Interviewer: The target is an esterase from Sulfolobaceae: MQNLEYVFEDVVRIYDTDAQGIAHYAAYYRFFTNTIEKFFNEKVGIPYPNVNEELWFVMVESHAVYHKPVKLGDRLTVLLSVKLLSKKVIRFDLKILNKGDLTTEGYLIQVAINPKIWKSVEIPKEILDKLSLT

The starting nanobody is: EVQLVESGGGLVQPGGSLRLSCTTSTSLSSFDLMGWYRQAPGKQRELVASIITSGNTVYADSMKGRFTISRDNARNTVFLEMNNLTTEDTAVYYCNAVNFFDTTGLDNYWGQGTQVTVSS

Predicted starting complex, target first:
């Protein structure tokens, strides 16, 4: 029971693949991160992951489950949901469909950091409002 | 038992237009993602367009500017407006509905498909 915040189309590129044209496991984090970047830039209207000089989102945990391989040229539908785990911590959940079939699902957990002092901070209200997390 | 019923397919000349409809047996708003896929003879099924409840859409690159997906929650119907059709658009078009679980996985529902044939 998750509210989807964003859907994005990506394509498996040659630099995502091994010699057999199968997506390398690390490529899936490109699909995840690219979708989050597009969500922030296109729907939310703020930069990601460095929002400003006092606010960065820093990854602290990631997880992926690979159900089916994807290959060079496959067009992927990447689905994103977002939730707040605490006033300082955001979780991004991602699912990847290929030709309508679930291939991969995962999550990224990121902490709001003030990079000038390298300490966790509460996400500012104006940022939470733009993310619709209030 | 969720059912998806497509309609609006048929024979059309190149440059023509069609509007496909997909009516769901349950409330349209109960699905996380609705979409249209197509499969031409001898080819794999491919995404045409998809839409989430908030209205955010995705289109395959070759369909951008020609096809439009939309939803009408009151009629439990998702539409695909197809313009400037070519013979390469000939395929069976399938409606798809998806629900995600809080846990791993999804429920994935497909219609029976509607044939679109573009020929002179």
């Amino acid at each position: 029971m998750q509210n989807l915040e964003y859907v994005f189309e990506d394509v498996v590129r040659i630099y995502d693949t091994d010699a057999q044209g199968i997506a390398h496991y690390a490529a899936y984090y490109r699909f995840f991160t690219n979708t989050i970047e597009k969500f922030f830039n296109e729907k939310v209207g703020i930069p990601y992951p460095n929002v400003n000089e006092e606010l960065w989102f820093v990854m602290v945990e990631s997880h992926a489950v690979y159900h089916k391989p994807v290959k060079l040229g496959d067009r992927l539908t990447v689905l994103l949901s977002v939730k707040l785990l605490s006033k300082k911590v955001i979780r991004f959940d991602l699912k990847i469909l290929n030709k309508g079939d679930l291939t991969t699902e995962g999550y990224l957990i990121q902490v709001a950091i003030n990079p000038k002092i390298w300490k966790s901070v509460e996400i500012p209200k104006e940022i939470l409002d733009k993310l619709s997390l209030t | 038992e969720v059912q998806l019923v497509e309609s609006g397919g048929g024979l059309v000349q190149p440059g023509g237009s069609l509007r496909l409809s997909c009516t769901t047996s349950t409330s349209l708003s109960s699905f996380d993602l609705m979409g249209w896929y197509r499969q031409a003879p001898g080819k794999q099924r491919e995404l045409v367009a998809s839409i989430i409840t908030s209205g955010n859409t995705v289109y395959a690159d070759s369909m951008k500017g020609r096809f439009t997906i939309s939803r009408d929650n009151a009629r439990n119907t998702v539409f695909l407006e197809m313009n400037n059709l070519t013979t390469e658009d000939t395929a069976v078009y399938y409606c798809n509905a998806v629900n995600f679980f809080d846990t791993t996985g999804l429920d994935n529902y497909w219609g029976q498909g509607t044939q679109v044939t573009v020929s002179s």

Designer: All the structures and binding effects here are predicted by computation, not measured.

Interviewer: Numbering the nanobody sequentially, what does S50->T + G105->F do?

Designer: S50, in CDR2, grazes target V7 and T77; G105, in CDR3, grazes target K95, L102 and E105. The variant is predicted to bind worse, so the parent stays. It has no reliable pose. Added bulk may crowd either site, but the mutations can't be separated.

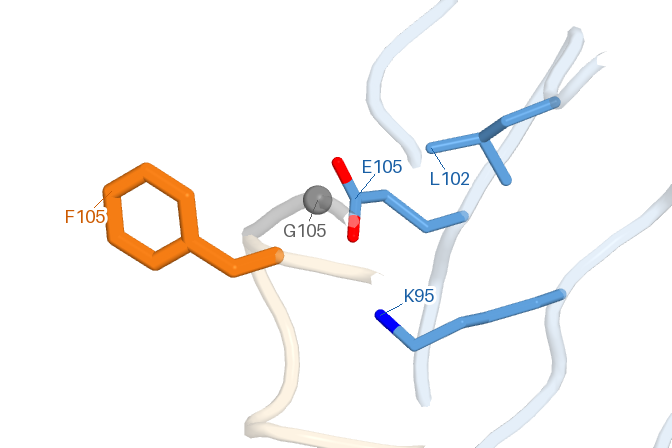
G105->F near target K95, L102 and E105, with the old residue gray, the new orange and the target blue. The close-ups each come from a single predicted structure, whose polar contacts are dashed; only those that persist from model to model count as bonds in the text.

Interviewer: What about T57->N + F101->A + G105->R?

Designer: T57, in CDR2, brushes target V7, and F101, in CDR3, brushes target K95; G105 sits as before. Predicted affinity is about unchanged, and the parent is kept. N57 still brushes V7, while A101 and R105 make no lasting contact. Apparently the F101 ring is dispensable here, and position 105 can accept a large residue.

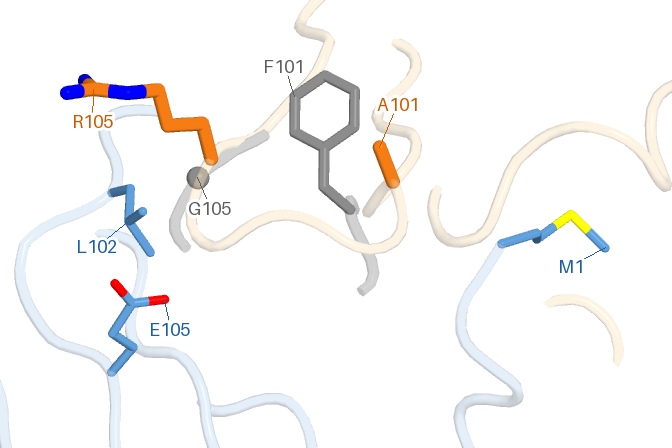
F101->A and G105->R, with target M1, L102 and E105.

Interviewer: And Y59->S + L106->F?

Designer: Y59, in CDR2, only skims target E9, while L106, in CDR3, rests against target L102. The model sees no real difference in binding, so neither is adopted. S59 still skims E9, and F106 reaches target L97 as well as L102. That hydrophobic patch seems to accommodate a ring, though the pair gains nothing.

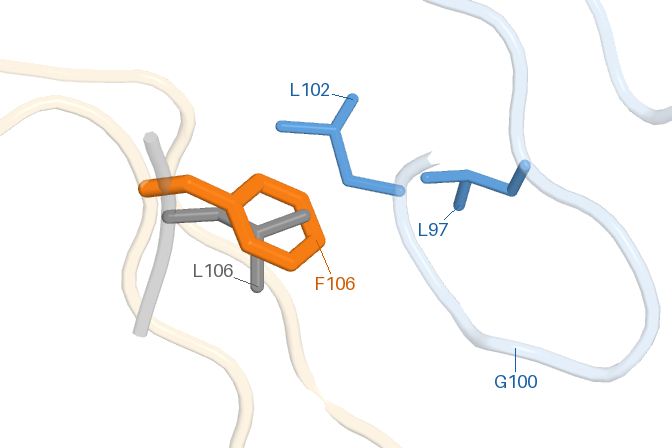
L106->F beside target L97, G100 and L102.

Interviewer: How does F101->Y + G105->L fare?

Designer: Both original residues lightly touch target K95, with G105 also near target L102 and E105. Predicted affinity falls, and both are dropped. No dependable pose emerges. Since alanine and arginine are tolerated at these positions, the original light contacts don't explain the loss.

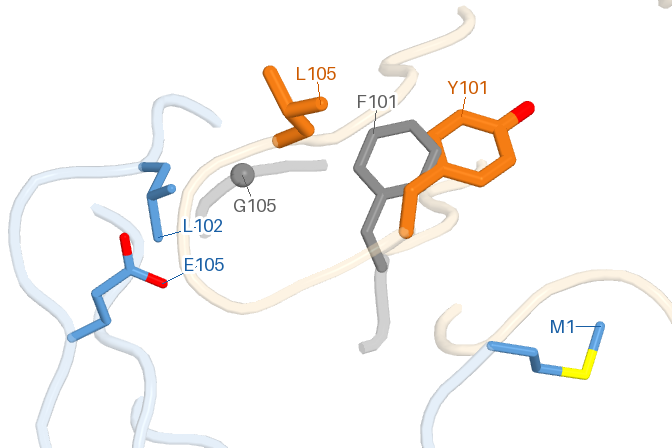
F101->Y and G105->L, with target M1, L102 and E105.

Interviewer: What happens with T104->Y + G105->E + N108->S?

Designer: Within CDR3, T104 has no stable contact, G105 lies near target E105, and N108 hydrogen-bonds to the backbone of target G100. This variant is less likely to bind, by the model, and is discarded. Its pose is uncertain. The new glutamate might repel target E105, and serine may be too short to reach G100.

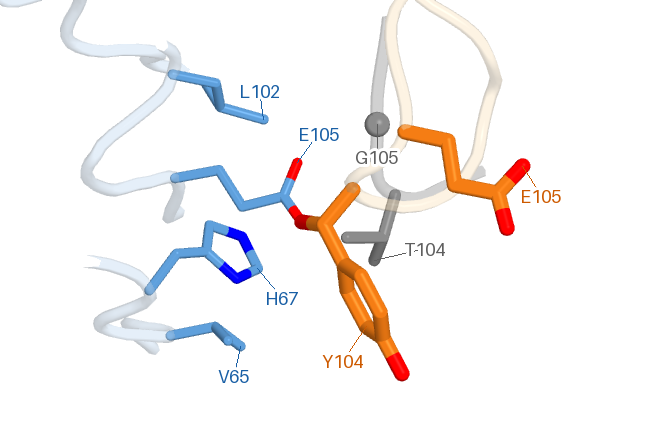
T104->Y and G105->E, with target V65, H67, L102 and E105.

Interviewer: Next is I52->Y + L106->N.

Designer: I52, in CDR2, nestles against target L4, Y6 and V7, and L106 against target L102. Predicted affinity falls sharply, so the parent stands. The model can't place this variant with confidence. Tyrosine may be too large for isoleucine's space, while asparagine puts a polar group against a greasy surface.

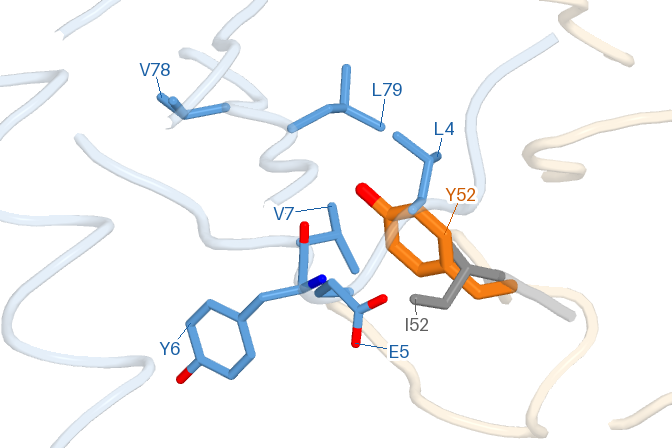
I52->Y, overlaid on the parent's pose, among target L4, Y6, V7 and L79.

Interviewer: What of F100->H + T104->M + L106->Q?

Designer: F100, in CDR3, lies against target L4, L79 and K95. T104 has no regular partner, and L106 meets target L102. The combination is predicted to bind worse and is set aside. There is no trustworthy pose, but making two hydrophobic contact residues more polar is a plausible cause.

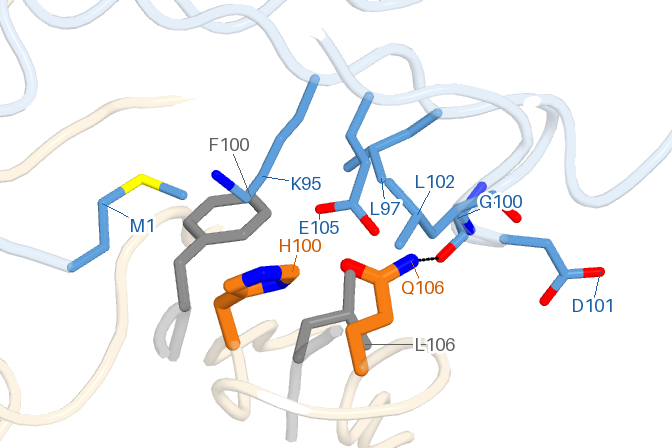
F100->H and L106->Q, with target K95, L97, L102 and E105.

Interviewer: And I52->W + Y59->H?

Designer: I52 sits against target L4, Y6 and V7; Y59 hardly meets target E9. By the model, binding becomes much less likely, and the parent remains. The pose is again unresolved. Both variants with a large ring at 52 suffer badly, suggesting limited room, although neither changes that position alone.

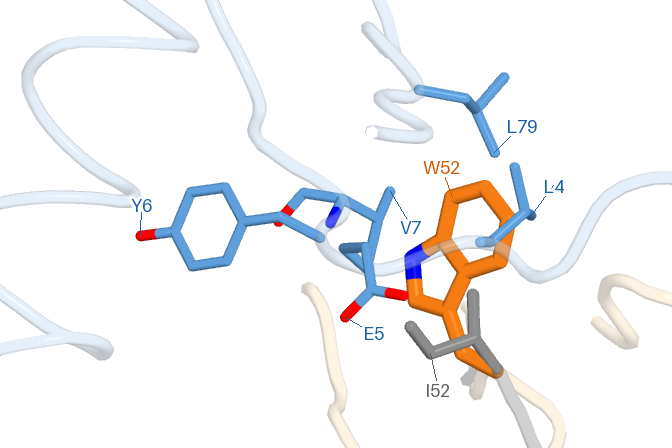
I52->W, overlaid on the parent's pose, near target L4, Y6, V7 and L79.

Interviewer: What comes of D32->W + L33->Y + L106->I?

Designer: In CDR1, D32 contacts target L4 and L33 contacts target L79; L106 leans on target L102. Predicted affinity drops, so none is retained. No convincing pose appears. Adjacent large aromatics could overcrowd CDR1, though isoleucine's different branching at 106 may also matter.

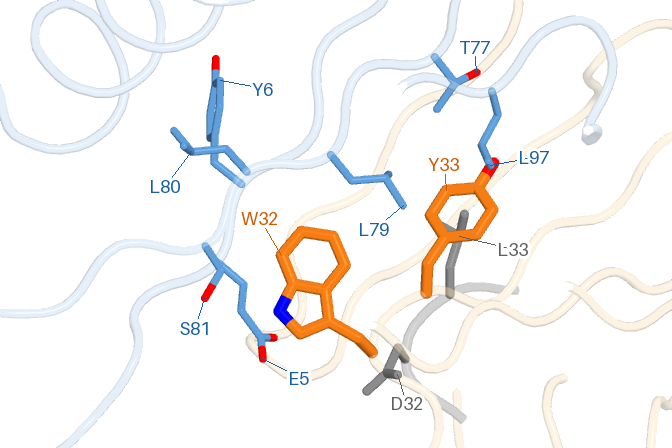
D32->W and L33->Y, with target Y6, T77, L79 and L97.

Interviewer: How about V98->I + D102->P?

Designer: Both are in CDR3, where V98 makes no consistent contact and D102 just reaches target Q2. This design is predicted to bind far better and becomes the parent. I98 now presses against target L97, and P102 grazes target R91 and D93. The backbones of nanobody F101 and G105 also gain hydrogen bonds to target K95. Isoleucine's extra carbon probably fills a hydrophobic gap, and proline may help reposition the loop.

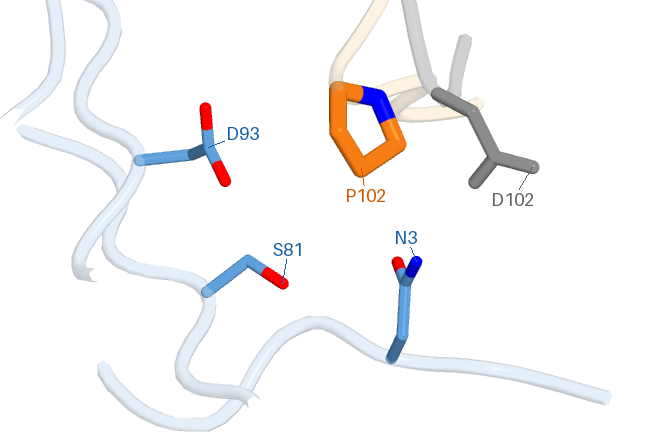
D102->P near target N3, S81 and D93, with the old binder overlaid on the new pose.

Interviewer: From there, what does F101->L + P102->D + T104->S do?

Designer: F101 bonds to target K95 through its backbone, P102 skims target R91 and D93, and T104 brushes K95. Predicted affinity rises, and all three are carried forward. L101 keeps the backbone bond, S104 hydrogen-bonds to target E105, and D102 lightly touches target M1 and Q2. Nanobody F100 also gains contact with Q2. Serine's small hydroxyl side chain may suit the glutamate. With aspartate restored, proline looks unnecessary, which points toward I98 as the lasting benefit of the previous step.

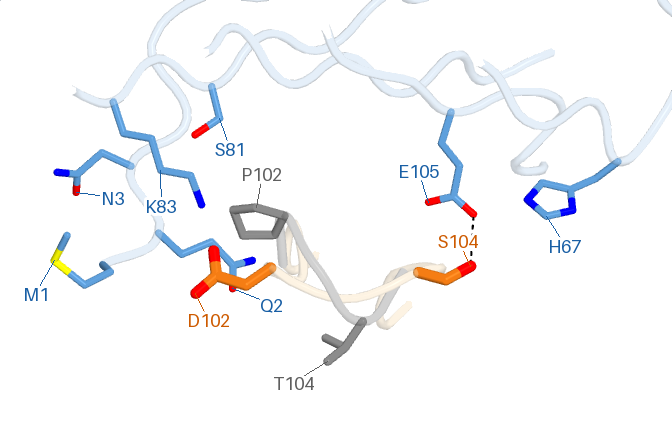
T104->S and P102->D, with target M1, Q2, H67 and E105.

Interviewer: Then T53->S + L101->Y + N108->S?

Designer: T53, in CDR2, has no persistent contact. L101's backbone bonds to target K95, and N108 bonds to the backbone of target G100. The variant is predicted to bind much worse, leaving the parent in place. Y101's backbone bonds to target Q2 instead, and S108 loses G100. Nanobody L33 also loses target V7, and nanobody F100 loses target S81 and D93, suggesting that CDR3 shifts. Y101 and S108 have each appeared in an earlier setback, so either could be responsible.

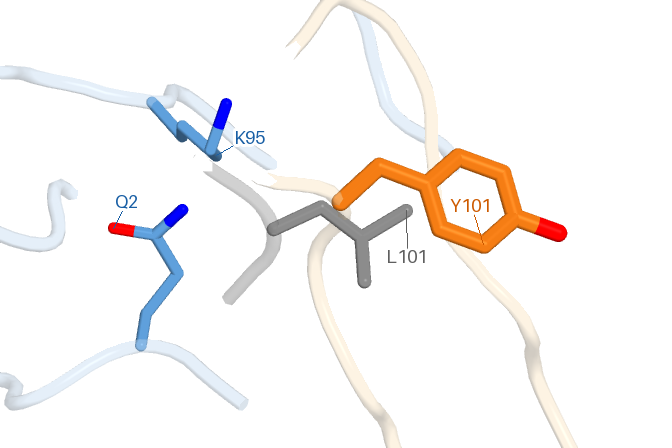
L101->Y with target Q2 and K95.

Interviewer: What about S50->V + N56->I + F100->W?

Designer: S50 grazes target V7. N56, also in CDR2, lies against target Y6 and hydrogen-bonds to V7's backbone. F100 contacts target Q2, L4, L79, S81, D93 and K95. The result is more likely to bind, by the model, and becomes the parent.

V50 sits snugly against V7, while I56 gives up the hydrogen bond and contacts Y6 and target K43. W100 exchanges Q2 for target L94, and nanobody L33 trades V7 for L4. Better hydrophobic coverage probably helps, though no mutation can take sole credit. Valine is about threonine's size, so bulk at 50 looks a weak explanation for the first step's loss.

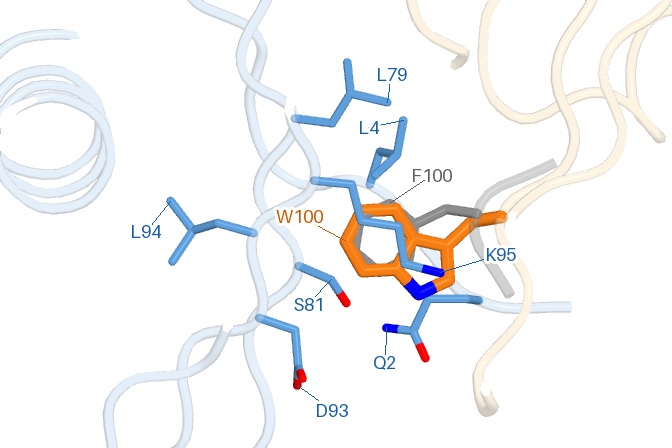
F100->W among target L4, L79, S81, D93, L94 and K95.

Interviewer: And D32->S + I56->L + Y59->W?

Designer: D32 touches target L4, I56 touches target Y6 and K43, and Y59 skims target E9. Predicted affinity falls, so the parent is unchanged. S32 and W59 keep the same partners, while L56 retains Y6 but swaps K43 for target V7. Isoleucine's shape may fit better, but such small contact changes don't clearly explain the result.

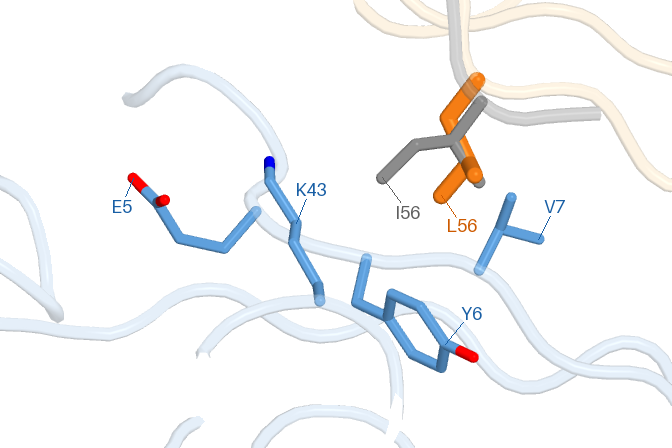
I56->L with target Y6, V7 and K43.

Interviewer: What does S30->D + I98->D + N99->A do?

Designer: Neither S30 in CDR1 nor N99 in CDR3 holds a contact, whereas I98 sits against target L97. Binding is predicted to be far worse, and the mutations are rejected. The model finds no reliable pose. Placing aspartate's charge against a leucine is the likeliest cost, though the other changes could disturb the loops.

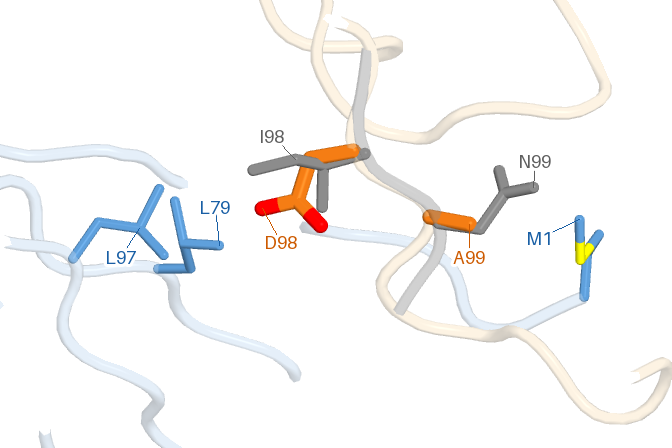
I98->D and N99->A, overlaid on the parent's pose, with target M1, L79 and L97.

Interviewer: Which design is best overall?

Designer: The one carrying S50->V + N56->I + V98->I + F100->W + F101->L + T104->S. It has a confidently modelled interface and is predicted to bind far better than the start: EVQLVESGGGLVQPGGSLRLSCTTSTSLSSFDLMGWYRQAPGKQRELVAVIITSGITVYADSMKGRFTISRDNARNTVFLEMNNLTTEDTAVYYCNAINWLDTSGLDNYWGQGTQVTVSS

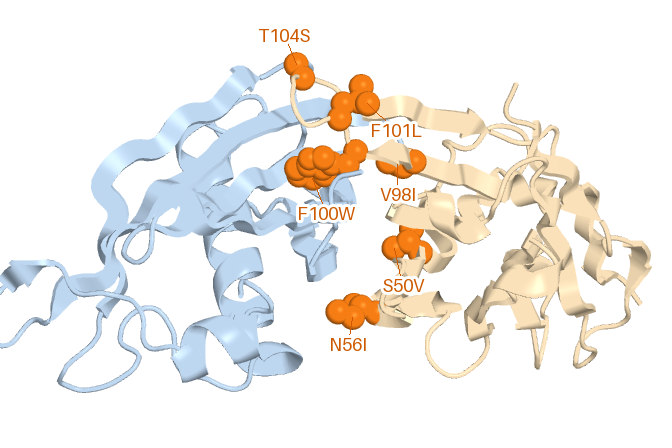
The whole final complex, with the target pale blue, the nanobody pale orange and side chains differing from the start as orange spheres.

Interviewer: So what does this target want from a binder?

Designer: The predictions favor well-fitted hydrophobic side chains against its strands. In CDR2, V50, I52, I56 and V58 together cover the target stretch from L4 to E9, with L33 in CDR1 meeting target L4 and L79. CDR3 does best with isoleucine at 98 against target L97, a large aromatic at 100 across target L4, L79 and K95, and leucine or phenylalanine at 106 against target L102.

Polar contacts complete the fit. The backbones of nanobody L101 and G105 bond to target K95, S104 to target E105, and N108 to target G100. In the framework, never mutated here, R45 and D61 form salt bridges with target D101 and R75, respectively, while Y37, Q44 and W110 cradle the target's K99–G100 loop.

The predictions disfavor large rings at nanobody position 52 or at 32 and 33 together, polar replacements at 98, 100 and 106, tyrosine at 101 and serine at 108. Each warning is an inference from combined mutations.